# Side-chain preferences at an antibody interface with RsfS

Ribosomal silencing factor RsfS is a bacterial protein that binds the large ribosomal subunit and prevents it from joining the small one. The site considered here spans strands, helices and loops, and mixes aromatic and aliphatic side chains with acidic ones.

The target sequence is: MQPDNLQQFIIQKIEDIKGKDIVTLDVRGKSSITDYMIICTGTSNRHVSSIADNIIEEAKKAGLLVLGSEGQADADWIVVDLDNVIVHVMQEESRQLYELEKLWG

The starting binder is an antibody Fv: VH: EVQLVQSGAEVKKPGESLKISCKGSGYLFMYYRMGWVRQMPGKGLEWMGDIDTLKSDTTYSEKFKVQVTISADKSISTAYLQWSSLKASDTAMYYCARGSQLSAQESKYRLEYWGQGTLVTVSS VL: DIVMTQTPLSLSVTPGQPASISCRSSQSLLDSDGINYLHWYLQKPGQSPQLLIYKASNRFSGVPDRFSGSGSGTDFTLKISRVEAEDVGVYYCSQSLQYPLTFGQGTKVEIK

Backbone model:
Amino acid sequence: MQPDNLQQFIIQKIEDIKGKDIVTLDVRGKSSITDYMIICTGTSNRHVSSIADNIIEEAKKAGLLVLGSEGQADADWIVVDLDNVIVHVMQEESRQLYELEKLWG
Amino acid sequence: EVQLVQSGAEVKKPGESLKISCKGSGYLFMYYRMGWVRQMPGKGLEWMGDIDTLKSDTTYSEKFKVQVTISADKSISTAYLQWSSLKASDTAMYYCARGSQLSAQESKYRLEYWGQGTLVTVSS
Amino acid sequence: DIVMTQTPLSLSVTPGQPASISCRSSQSLLDSDGINYLHWYLQKPGQSPQLLIYKASNRFSGVPDRFSGSGSGTDFTLKISRVEAEDVGVYYCSQSLQYPLTFGQGTKVEIK
């Protein structure tokens, strides 16, 4: 799947579970680990988990490569590695503290 | 698989400097704190400090904050523990240990994976 | 600093029998989020420590179900339902409610 189509797919899956404040960052030339980052906000640990689980499940159904995910145990911040895109599903407090948009924007 | 590989054993004299390393692999290095733990011969575990590898912020136990410097190089997935002037009392095993996923609750992590340890011997 | 006190400091167990280790903290480890920030580690002879139990009662990945943690506030217990030879080593409790992170003195478990 082309990067633009992959990003649109992921954004839709975040919106389907009411994920908030979705931001996409082009990190080509800034990061060696991926091409794009998508950041969104969940309102609770359960909501963060639900968003991440939906992304993973729907990506697998679509035949996309899911390299892994991290952070499910605590669910304050879950990272989903889809190879060309890394998705960050964060509670507001963690999102404000780490300011990934400033780091990679 | 998560691996933390530390630099090899060191034999030093009092007053010498030393920098030991801990290289992480099999995970996204900058999304986890790296902690350092000392174990003196025959003794228990002592937390020395940690580094938030994303923000490069360090926190030290008061006991150690003047004695060591903790740092990291994200580009090579490596954390460091450094002394500017070793003392005989620094003779110990030093472990790096990876924290749980970064969160806004900075101290509230557990040490999930541990390096093999670096034995530092300081004698005249 | 939060002081962590373990009892007993040494424990000799017949294989297949249960073992129980107590950990007490100098102040409550129960945070306003309802979570106890208390963890258990095992250091086998000649090895690095390894995480067993986190947040008082959660088994870490790969940890056998014969290990269980319980307790809240200031009093915590690690139980091994049936001790095996591979369980020999020093067990540490640790708190992460606040900096600095602190460990108990350790409990050495050995086989009779």
């Amino acid at each position: 799947m082309q990067p633009d189509n992959l990003q649109q797919f992921i954004i839709q899956k975040i919106e389907d579970i009411k994920g908030k404040d979705i931001v996409t960052l082009d990190v080509r030339g800034k990061s060696s680990i991926t091409d794009y980052m998508i950041i969104c906000t969940g309102t609770s640990n359960r909501h963060v988990s639900s968003i991440a689980d939906n992304i993973i499940e729907e990506a697998k159904k679509a035949g996309l490569l899911v390299l892994g995910s991290e952070g499910q145990a605590d669910a304050d911040w879950i990272v989903v590695d889809l190879d060309n895109v890394i998705v960050h599903v964060m509670q507001e407090e963690s999102r404000q503290l780490y300011e990934l948009e400033k780091l990679w924007g | 698989e998560v691996q933390l590989v530390q630099s090899g054993a060191e034999v030093k004299k009092p007053g010498e400097s030393l920098k030991i390393s801990c290289k992480g692999s099999g995970y996204l290095f900058m999304y986890y704190r790296m902690g350092w733990v000392r174990q003196m011969p025959g003794k228990g575990l002592e937390w020395m400090g940690d580094i938030d590898t994303l923000k490069s912020d360090t926190t030290y136990s008061e006991k150690f904050k003047v004695q060591v410097t903790i740092s990291a190089d994200k580009s090579i997935s490596t954390a460091y523990l450094q002394w500017s002037s070793l003392k005989a009392s620094d003779t110990a095993m030093y472990y790096c240990a990876r924290g749980s996923q970064l969160s806004a609750q900075e101290s509230k992590y557990r040490l999930e994976y541990w390096g093999q340890g670096t034995l530092v011997t300081v004698s005249s | 600093d939060i002081v962590m006190t373990q009892t007993p400091l040494s424990l000799s167990v017949t294989p297949g029998q249960p073992a129980s280790i107590s950990c007490r903290s100098s102040q409550s480890l129960l945070d306003s989020d309802g979570i106890n920030y208390l963890h258990w580690y095992l250091q086998k002879p000649g090895q690095s420590p390894q995480l067993l139990i986190y947040k008082a009662s959660n088994r870490f990945s790969g940890v056998p179900d014969r290990f269980s943690g319980s307790g809240s506030g200031t009093d915590f217990t690690l139980k091994i339902s049936r001790v095996e030879a591979e369980d020999v080593g020093v067990y540490y409790c640790s708190q992460s409610l606040q900096y600095p992170l602190t460990f108990g003195q350790g409990t050495k478990v050995e086989i009779k």

Every structure here is computed, and every effect on binding comes from a predictive model's assessment of the interface, not from measurement. Each candidate carries a few swaps and is compared with the baseline, the best design so far. Numbering is sequential along each chain. Binder residues are marked heavy-chain or light-chain, and unmarked residues belong to RsfS.

## The aromatic surface around Trp77 and Tyr98

The first candidate carries heavy-chain D52I and K55I in CDR-H2, and predicted binding is essentially unchanged. Both original residues rest against Tyr98, and the aspartate also hydrogen-bonds to it. The isoleucines keep the packing without that bond, while heavy-chain Leu54 gains contact with Leu100. Added nonpolar contact may offset the lost bond. The starting design remains the baseline.

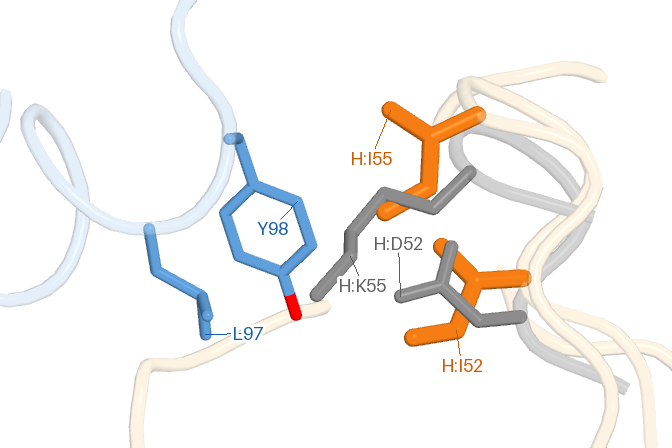
Heavy-chain K55I and D52I beside Leu97 and Tyr98, with old side chains in gray, new ones in orange and target residues in blue. Only one of the repeated predictions is pictured each time, with dashes for its possible hydrogen bonds; the text counts only contacts that most of the models share.

With heavy-chain Y31M in CDR-H1 and L102Y in CDR-H3, the candidate is a far poorer predicted binder. The original tyrosine lies against Trp77 and His88, and the leucine against Trp77 and Tyr98. The variant cannot be placed reliably, so its contacts are unknown. Losing one ring or crowding in another could be responsible.

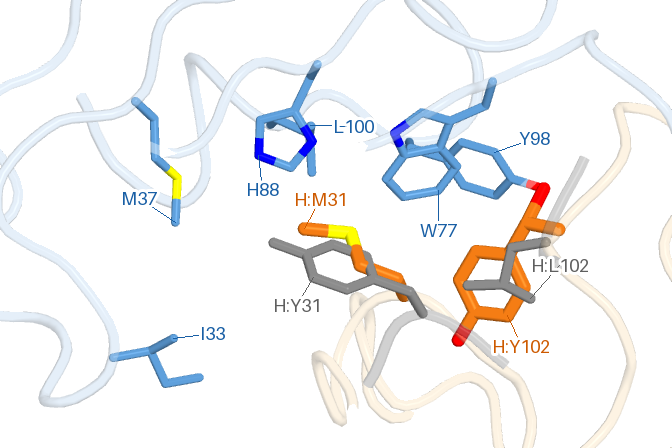
Heavy-chain Y31M and L102Y among Ile33, Met37, Trp77, His88, Tyr98 and Leu100.

## The acidic stretch from Glu70 to Asp76

Combining heavy-chain Y32A in CDR-H1 with L102I and R110H in CDR-H3 reduces predicted binding. In the baseline, the tyrosine hydrogen-bonds to Glu70, the leucine meets the aromatic pair, and the arginine forms a salt bridge with Asp74. No dependable pose emerges, but alanine lacks a hydroxyl, and a mostly neutral histidine is probably a weak substitute for arginine.

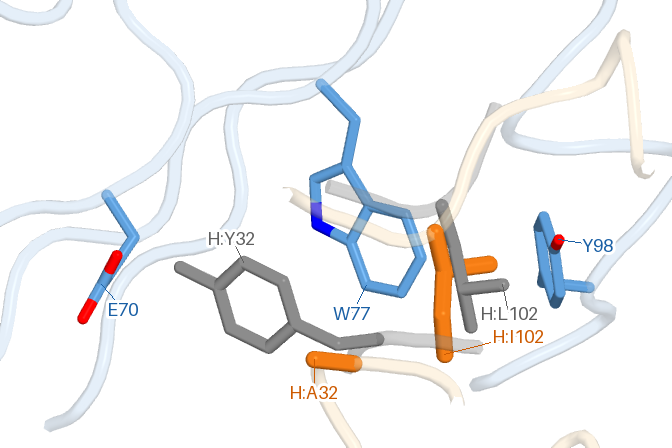
Heavy-chain L102I and Y32A with Glu70, Trp77 and Tyr98.

The candidate with heavy-chain D52Y and R110F comes out far behind in the prediction. Bulky rings replace the hydrogen-bond partner of Tyr98 and a salt-bridge partner of Asp74. Their placement is uncertain, although phenylalanine has no charge to offer a carboxylate.

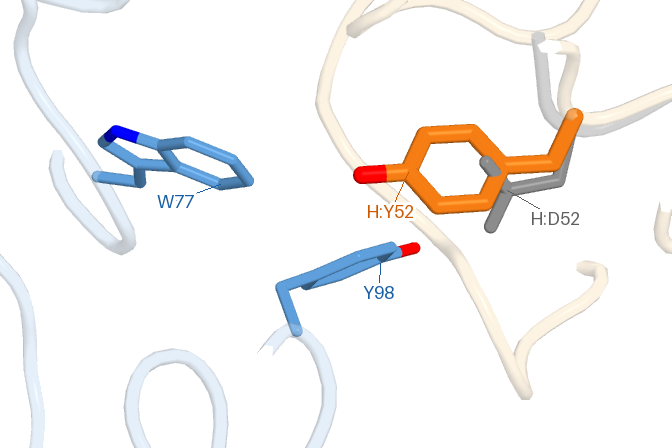
Heavy-chain D52Y, superimposed on the baseline pose, near Trp77 and Tyr98.

Heavy-chain Q101H and R110Y, both in CDR-H3, are predicted to destabilize the complex severely. The glutamine originally touches Gly71, and the arginine pairs with Asp74. Without a trustworthy pose the cause stays open, but removal of the same positive charge links this candidate to the previous two.

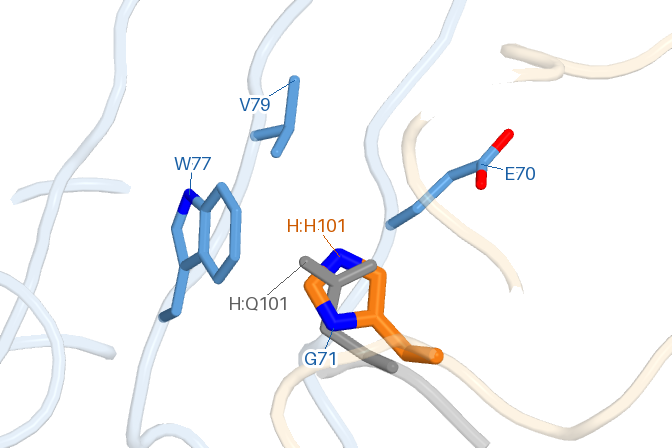
Heavy-chain Q101H beside Glu70, Gly71, Trp77 and Val79.

Another CDR-H3 pair, heavy-chain Q101I and E106K, outperforms the baseline in silico. Where glutamine meets only Gly71, isoleucine also reaches Glu70 and Val79, suggesting that a nonpolar side chain suits this strand surface. The lysine gives up the glutamate's contact with Leu97, and heavy-chain Leu54 loses Trp77. Reversing a negative charge could still help near an acidic site, so neither swap takes sole credit. Both are carried forward.

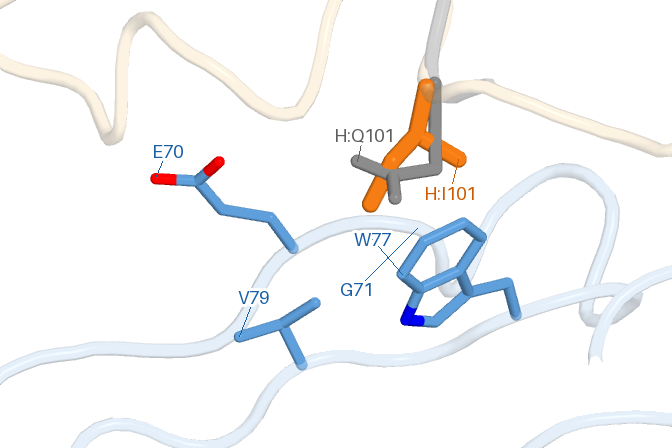
Heavy-chain Q101I with Glu70, Gly71, Trp77 and Val79.

## The heavy-chain loops across the strands and helices

Heavy-chain L28I in CDR-H1 and S103A in CDR-H3 yield a poorer predicted binder. The leucine lies against Ile86, whereas isoleucine only grazes Ile33. Alanine preserves the serine's backbone hydrogen bond to Tyr98 but loses its contact with Asp76. These losses apparently outweigh a new contact between heavy-chain Tyr31 and Val79.

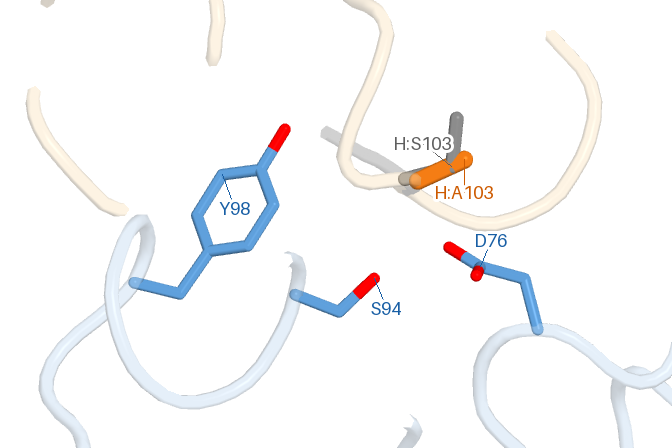
Heavy-chain S103A near Asp76, Ser94 and Tyr98.

After heavy-chain Y27S in CDR-H1 and D52L in CDR-H2, predicted binding is greatly reduced. Serine trades a marginal contact with Glu70 for a hydrogen bond to Asp81, while leucine touches Tyr98 without bonding to it. Heavy-chain Leu28, Met30 and Leu54 gain contacts, but heavy-chain Leu54 leaves Tyr98, and heavy-chain Lys55 and Ala104 lose hydrogen bonds to Leu97 and Ser94. Since the first candidate tolerates losing the same aspartate, this wider rearrangement is a likelier cause than its missing bond alone.

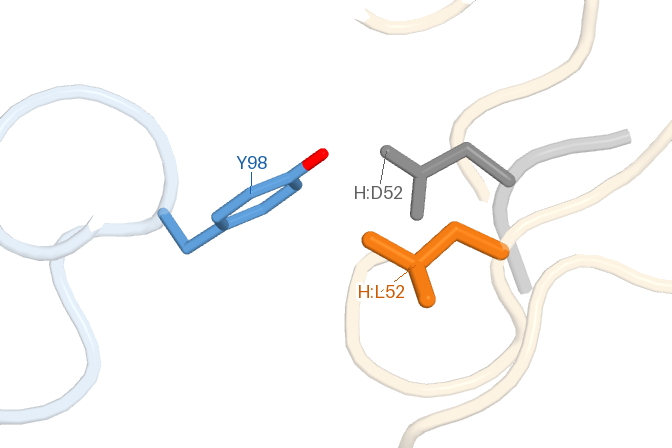
Heavy-chain D52L beside Tyr98.

A candidate bearing heavy-chain I101L, A104Y and R110Q underperforms by a wide margin in silico. In the baseline, these CDR-H3 positions respectively cover the Val79 patch, sit against Glu93 with a backbone hydrogen bond to Ser94, and pair with Asp74. The new arrangement is unresolved. Tyrosine's bulk and the lost charge seem likelier causes than the exchange of isomers.

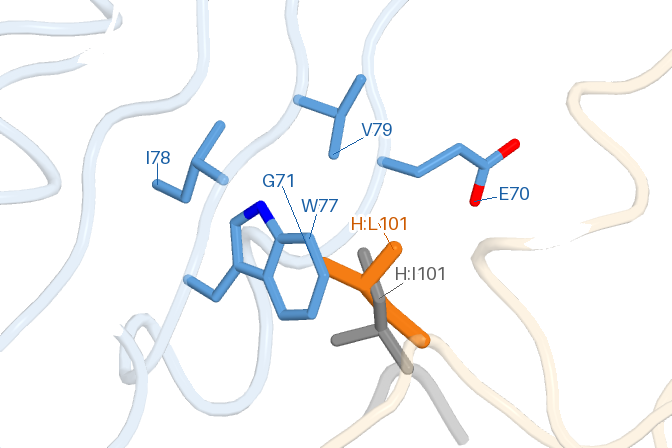
Heavy-chain I101L among Glu70, Gly71, Trp77, Ile78 and Val79.

## The contact loops and their periphery

Heavy-chain T53V and D57K in CDR-H2, with light-chain L97Y in CDR-L3, give a better predicted binder. None of these positions touches the target consistently before or after, so direct contacts do not explain the result. Elsewhere, heavy-chain Arg33 gains a hydrogen bond to Tyr98 and heavy-chain Lys106 settles against the target's Leu97. Altered loop shape or a more positive charge may contribute. All three swaps enter the baseline.

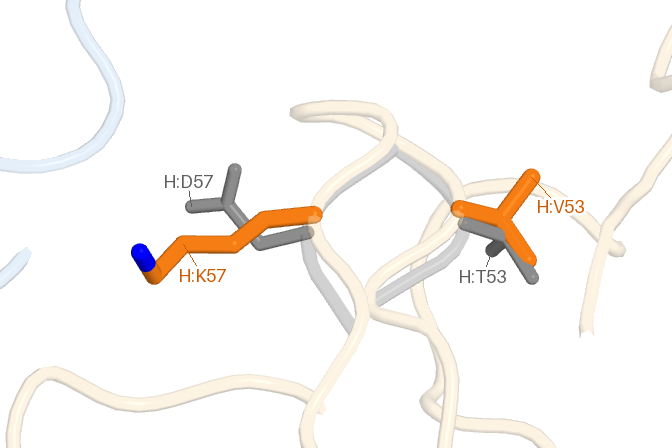
Heavy-chain T53V and D57K, with no target residue close enough to be drawn.

Predicted binding is sharply reduced by heavy-chain L28K and R98N together with light-chain K55N. The CDR-H1 leucine originally contacts Ile86, the CDR-H3 arginine brushes Glu70, and the CDR-L2 lysine makes a second salt bridge with Asp74. The variant finds no convincing pose, plausibly because it puts charge on a nonpolar patch while withdrawing it from acidic ones.

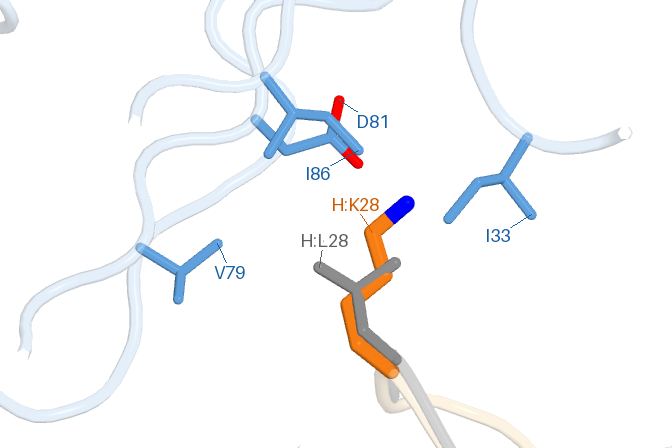
Heavy-chain L28K, superimposed on the baseline pose, near Ile33, Val79, Asp81 and Ile86.

With heavy-chain L28P, L54I and R110L, the candidate falls far behind in the prediction. The swaps affect the Ile86 contact, the CDR-H2 packing against Tyr98, Leu100 and Leu103, and the Asp74 salt bridge. New contacts cannot be assigned. Proline may distort its loop, and leucine cannot replace arginine's charge.

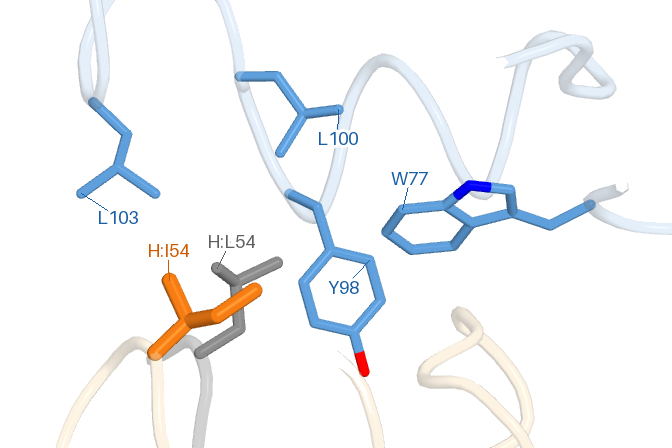
Heavy-chain L54I, superimposed on the baseline pose, with Trp77, Tyr98, Leu100 and Leu103.

## Where aromatic and acidic surfaces meet

Heavy-chain D52Y, K55L and L102Y make a much poorer predicted binder. All three original residues touch Tyr98, and the lysine also hydrogen-bonds to the backbone of Leu97. The modelled geometry is unreliable, but two added rings may overfill the space around Tyr98.

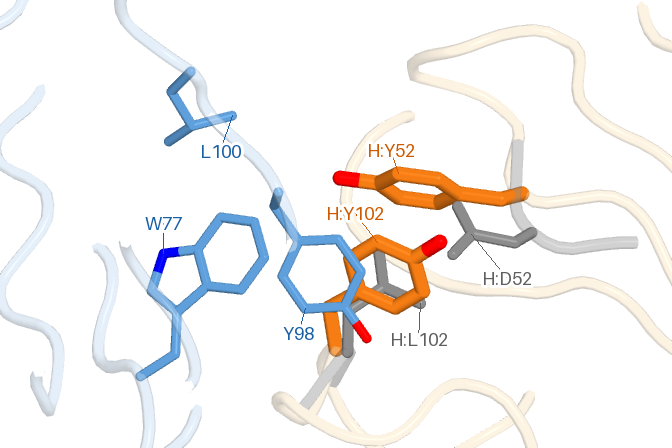
Heavy-chain L102Y and D52Y beside Trp77, Tyr98 and Leu100.

The combination of heavy-chain R33F, A104L and R110Y is predicted to destabilize the complex greatly. Phenylalanine in CDR-H1 loses the arginine's hydrogen bond to Tyr98. Leucine keeps Glu93 and adds packing with Asp76 and Ser94, while its backbone bond shifts from Ser94 to Asp76. Tyrosine merely skims Ala73 in place of the Asp74 salt bridge, and heavy-chain Asp52 and Ser103 also lose packing. The larger leucine's extra contact apparently cannot repay these losses.

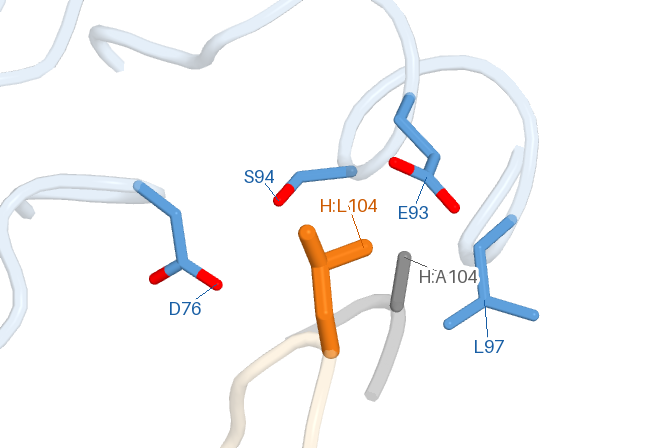
Heavy-chain A104L among Asp76, Glu93, Ser94 and Leu97.

With heavy-chain Y32R and I101L, predicted binding is improved. Arginine replaces tyrosine's hydrogen bond to Glu70 with a salt bridge, and leucine adds Trp77 to the isoleucine's contacts. Heavy-chain Leu28 moves from Ile86 to Val79 and Glu70, gaining a backbone hydrogen bond to the latter, while heavy-chain Arg33 loses its bond to Tyr98. Charge pairing and broader nonpolar packing may both help. Both swaps are retained.

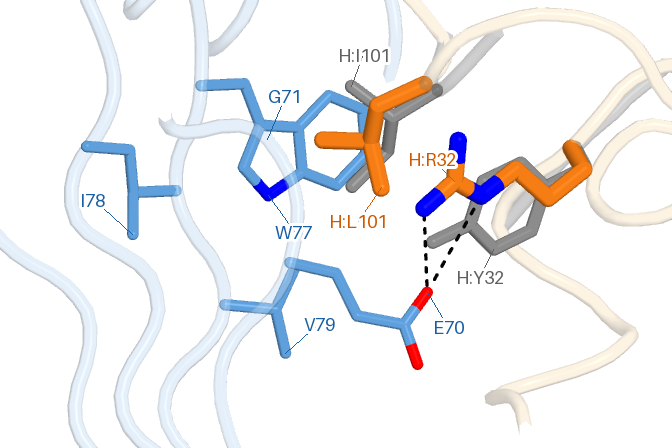
Heavy-chain I101L and Y32R with Glu70, Gly71, Trp77, Ile78 and Val79.

The candidate carrying heavy-chain Y31T and L102I underperforms heavily in silico. The baseline tyrosine lies against Trp77 and His88 and hydrogen-bonds to the histidine, while the leucine spans Trp77 and Tyr98. No credible pose results. Threonine is probably too short to replace the ring, and isoleucine's branch near the backbone may fit poorly.

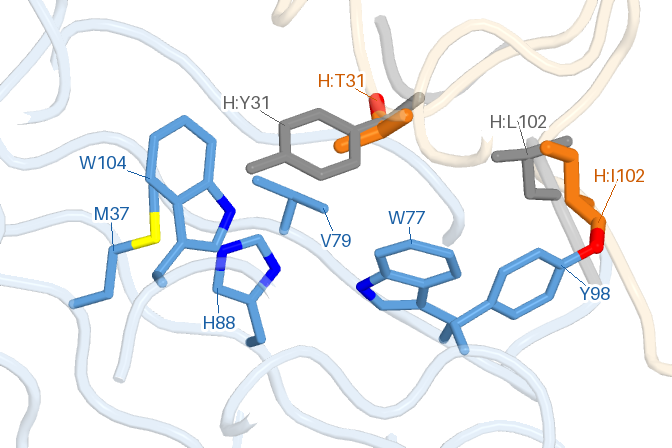
Heavy-chain Y31T and L102I among Met37, Trp77, Val79, His88, Tyr98 and Trp104.

## The interface as a whole

The best design carries heavy-chain Y32R, T53V, D57K, Q101L and E106K, with light-chain L97Y. It is a far better predicted binder than the start, although its interface is modelled with only moderate confidence.

Its sequence is: VH: EVQLVQSGAEVKKPGESLKISCKGSGYLFMYRRMGWVRQMPGKGLEWMGDIDVLKSKTTYSEKFKVQVTISADKSISTAYLQWSSLKASDTAMYYCARGSLLSAQKSKYRLEYWGQGTLVTVSS VL: DIVMTQTPLSLSVTPGQPASISCRSSQSLLDSDGINYLHWYLQKPGQSPQLLIYKASNRFSGVPDRFSGSGSGTDFTLKISRVEAEDVGVYYCSQSYQYPLTFGQGTKVEIK

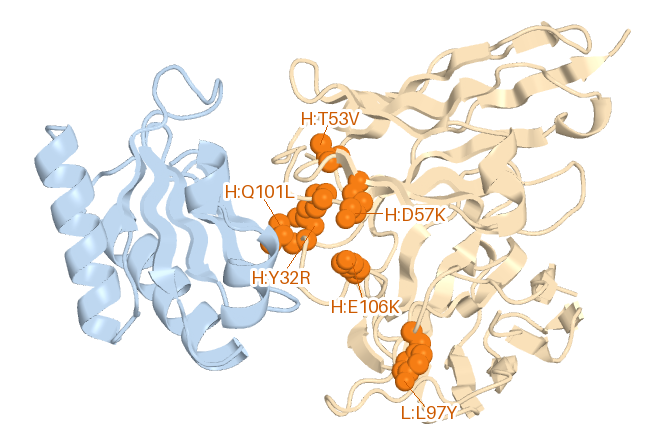
The final complex, with the target in pale blue, the binder in pale orange and side chains that differ from the start as orange spheres.

Because no swap is tested alone, preferences at individual positions are inferences. On the acidic stretch, the predictions favor positive partners: heavy-chain Arg32 for Glu70, and heavy-chain Arg110 with light-chain Lys55 for Asp74. On the strands and aromatic surface, they favor leucine or isoleucine at heavy-chain position 101 over Val79, heavy-chain Leu102 against Trp77 and Tyr98, and heavy-chain Tyr31 against Trp77 and His88. Heavy-chain Leu28 and Leu54 extend this packing, and the small heavy-chain Ser103 and Ala104 fit beside Asp76 and Ser94.

Heavy-chain positions 52 and 55 accept a pair of isoleucines without predicted gain. The changes to avoid are removing a positive charge beside Asp74, replacing heavy-chain Tyr31 or Leu102, introducing tyrosine at heavy-chain position 52, and enlarging heavy-chain Ala104, since every candidate that includes one comes out behind in the prediction.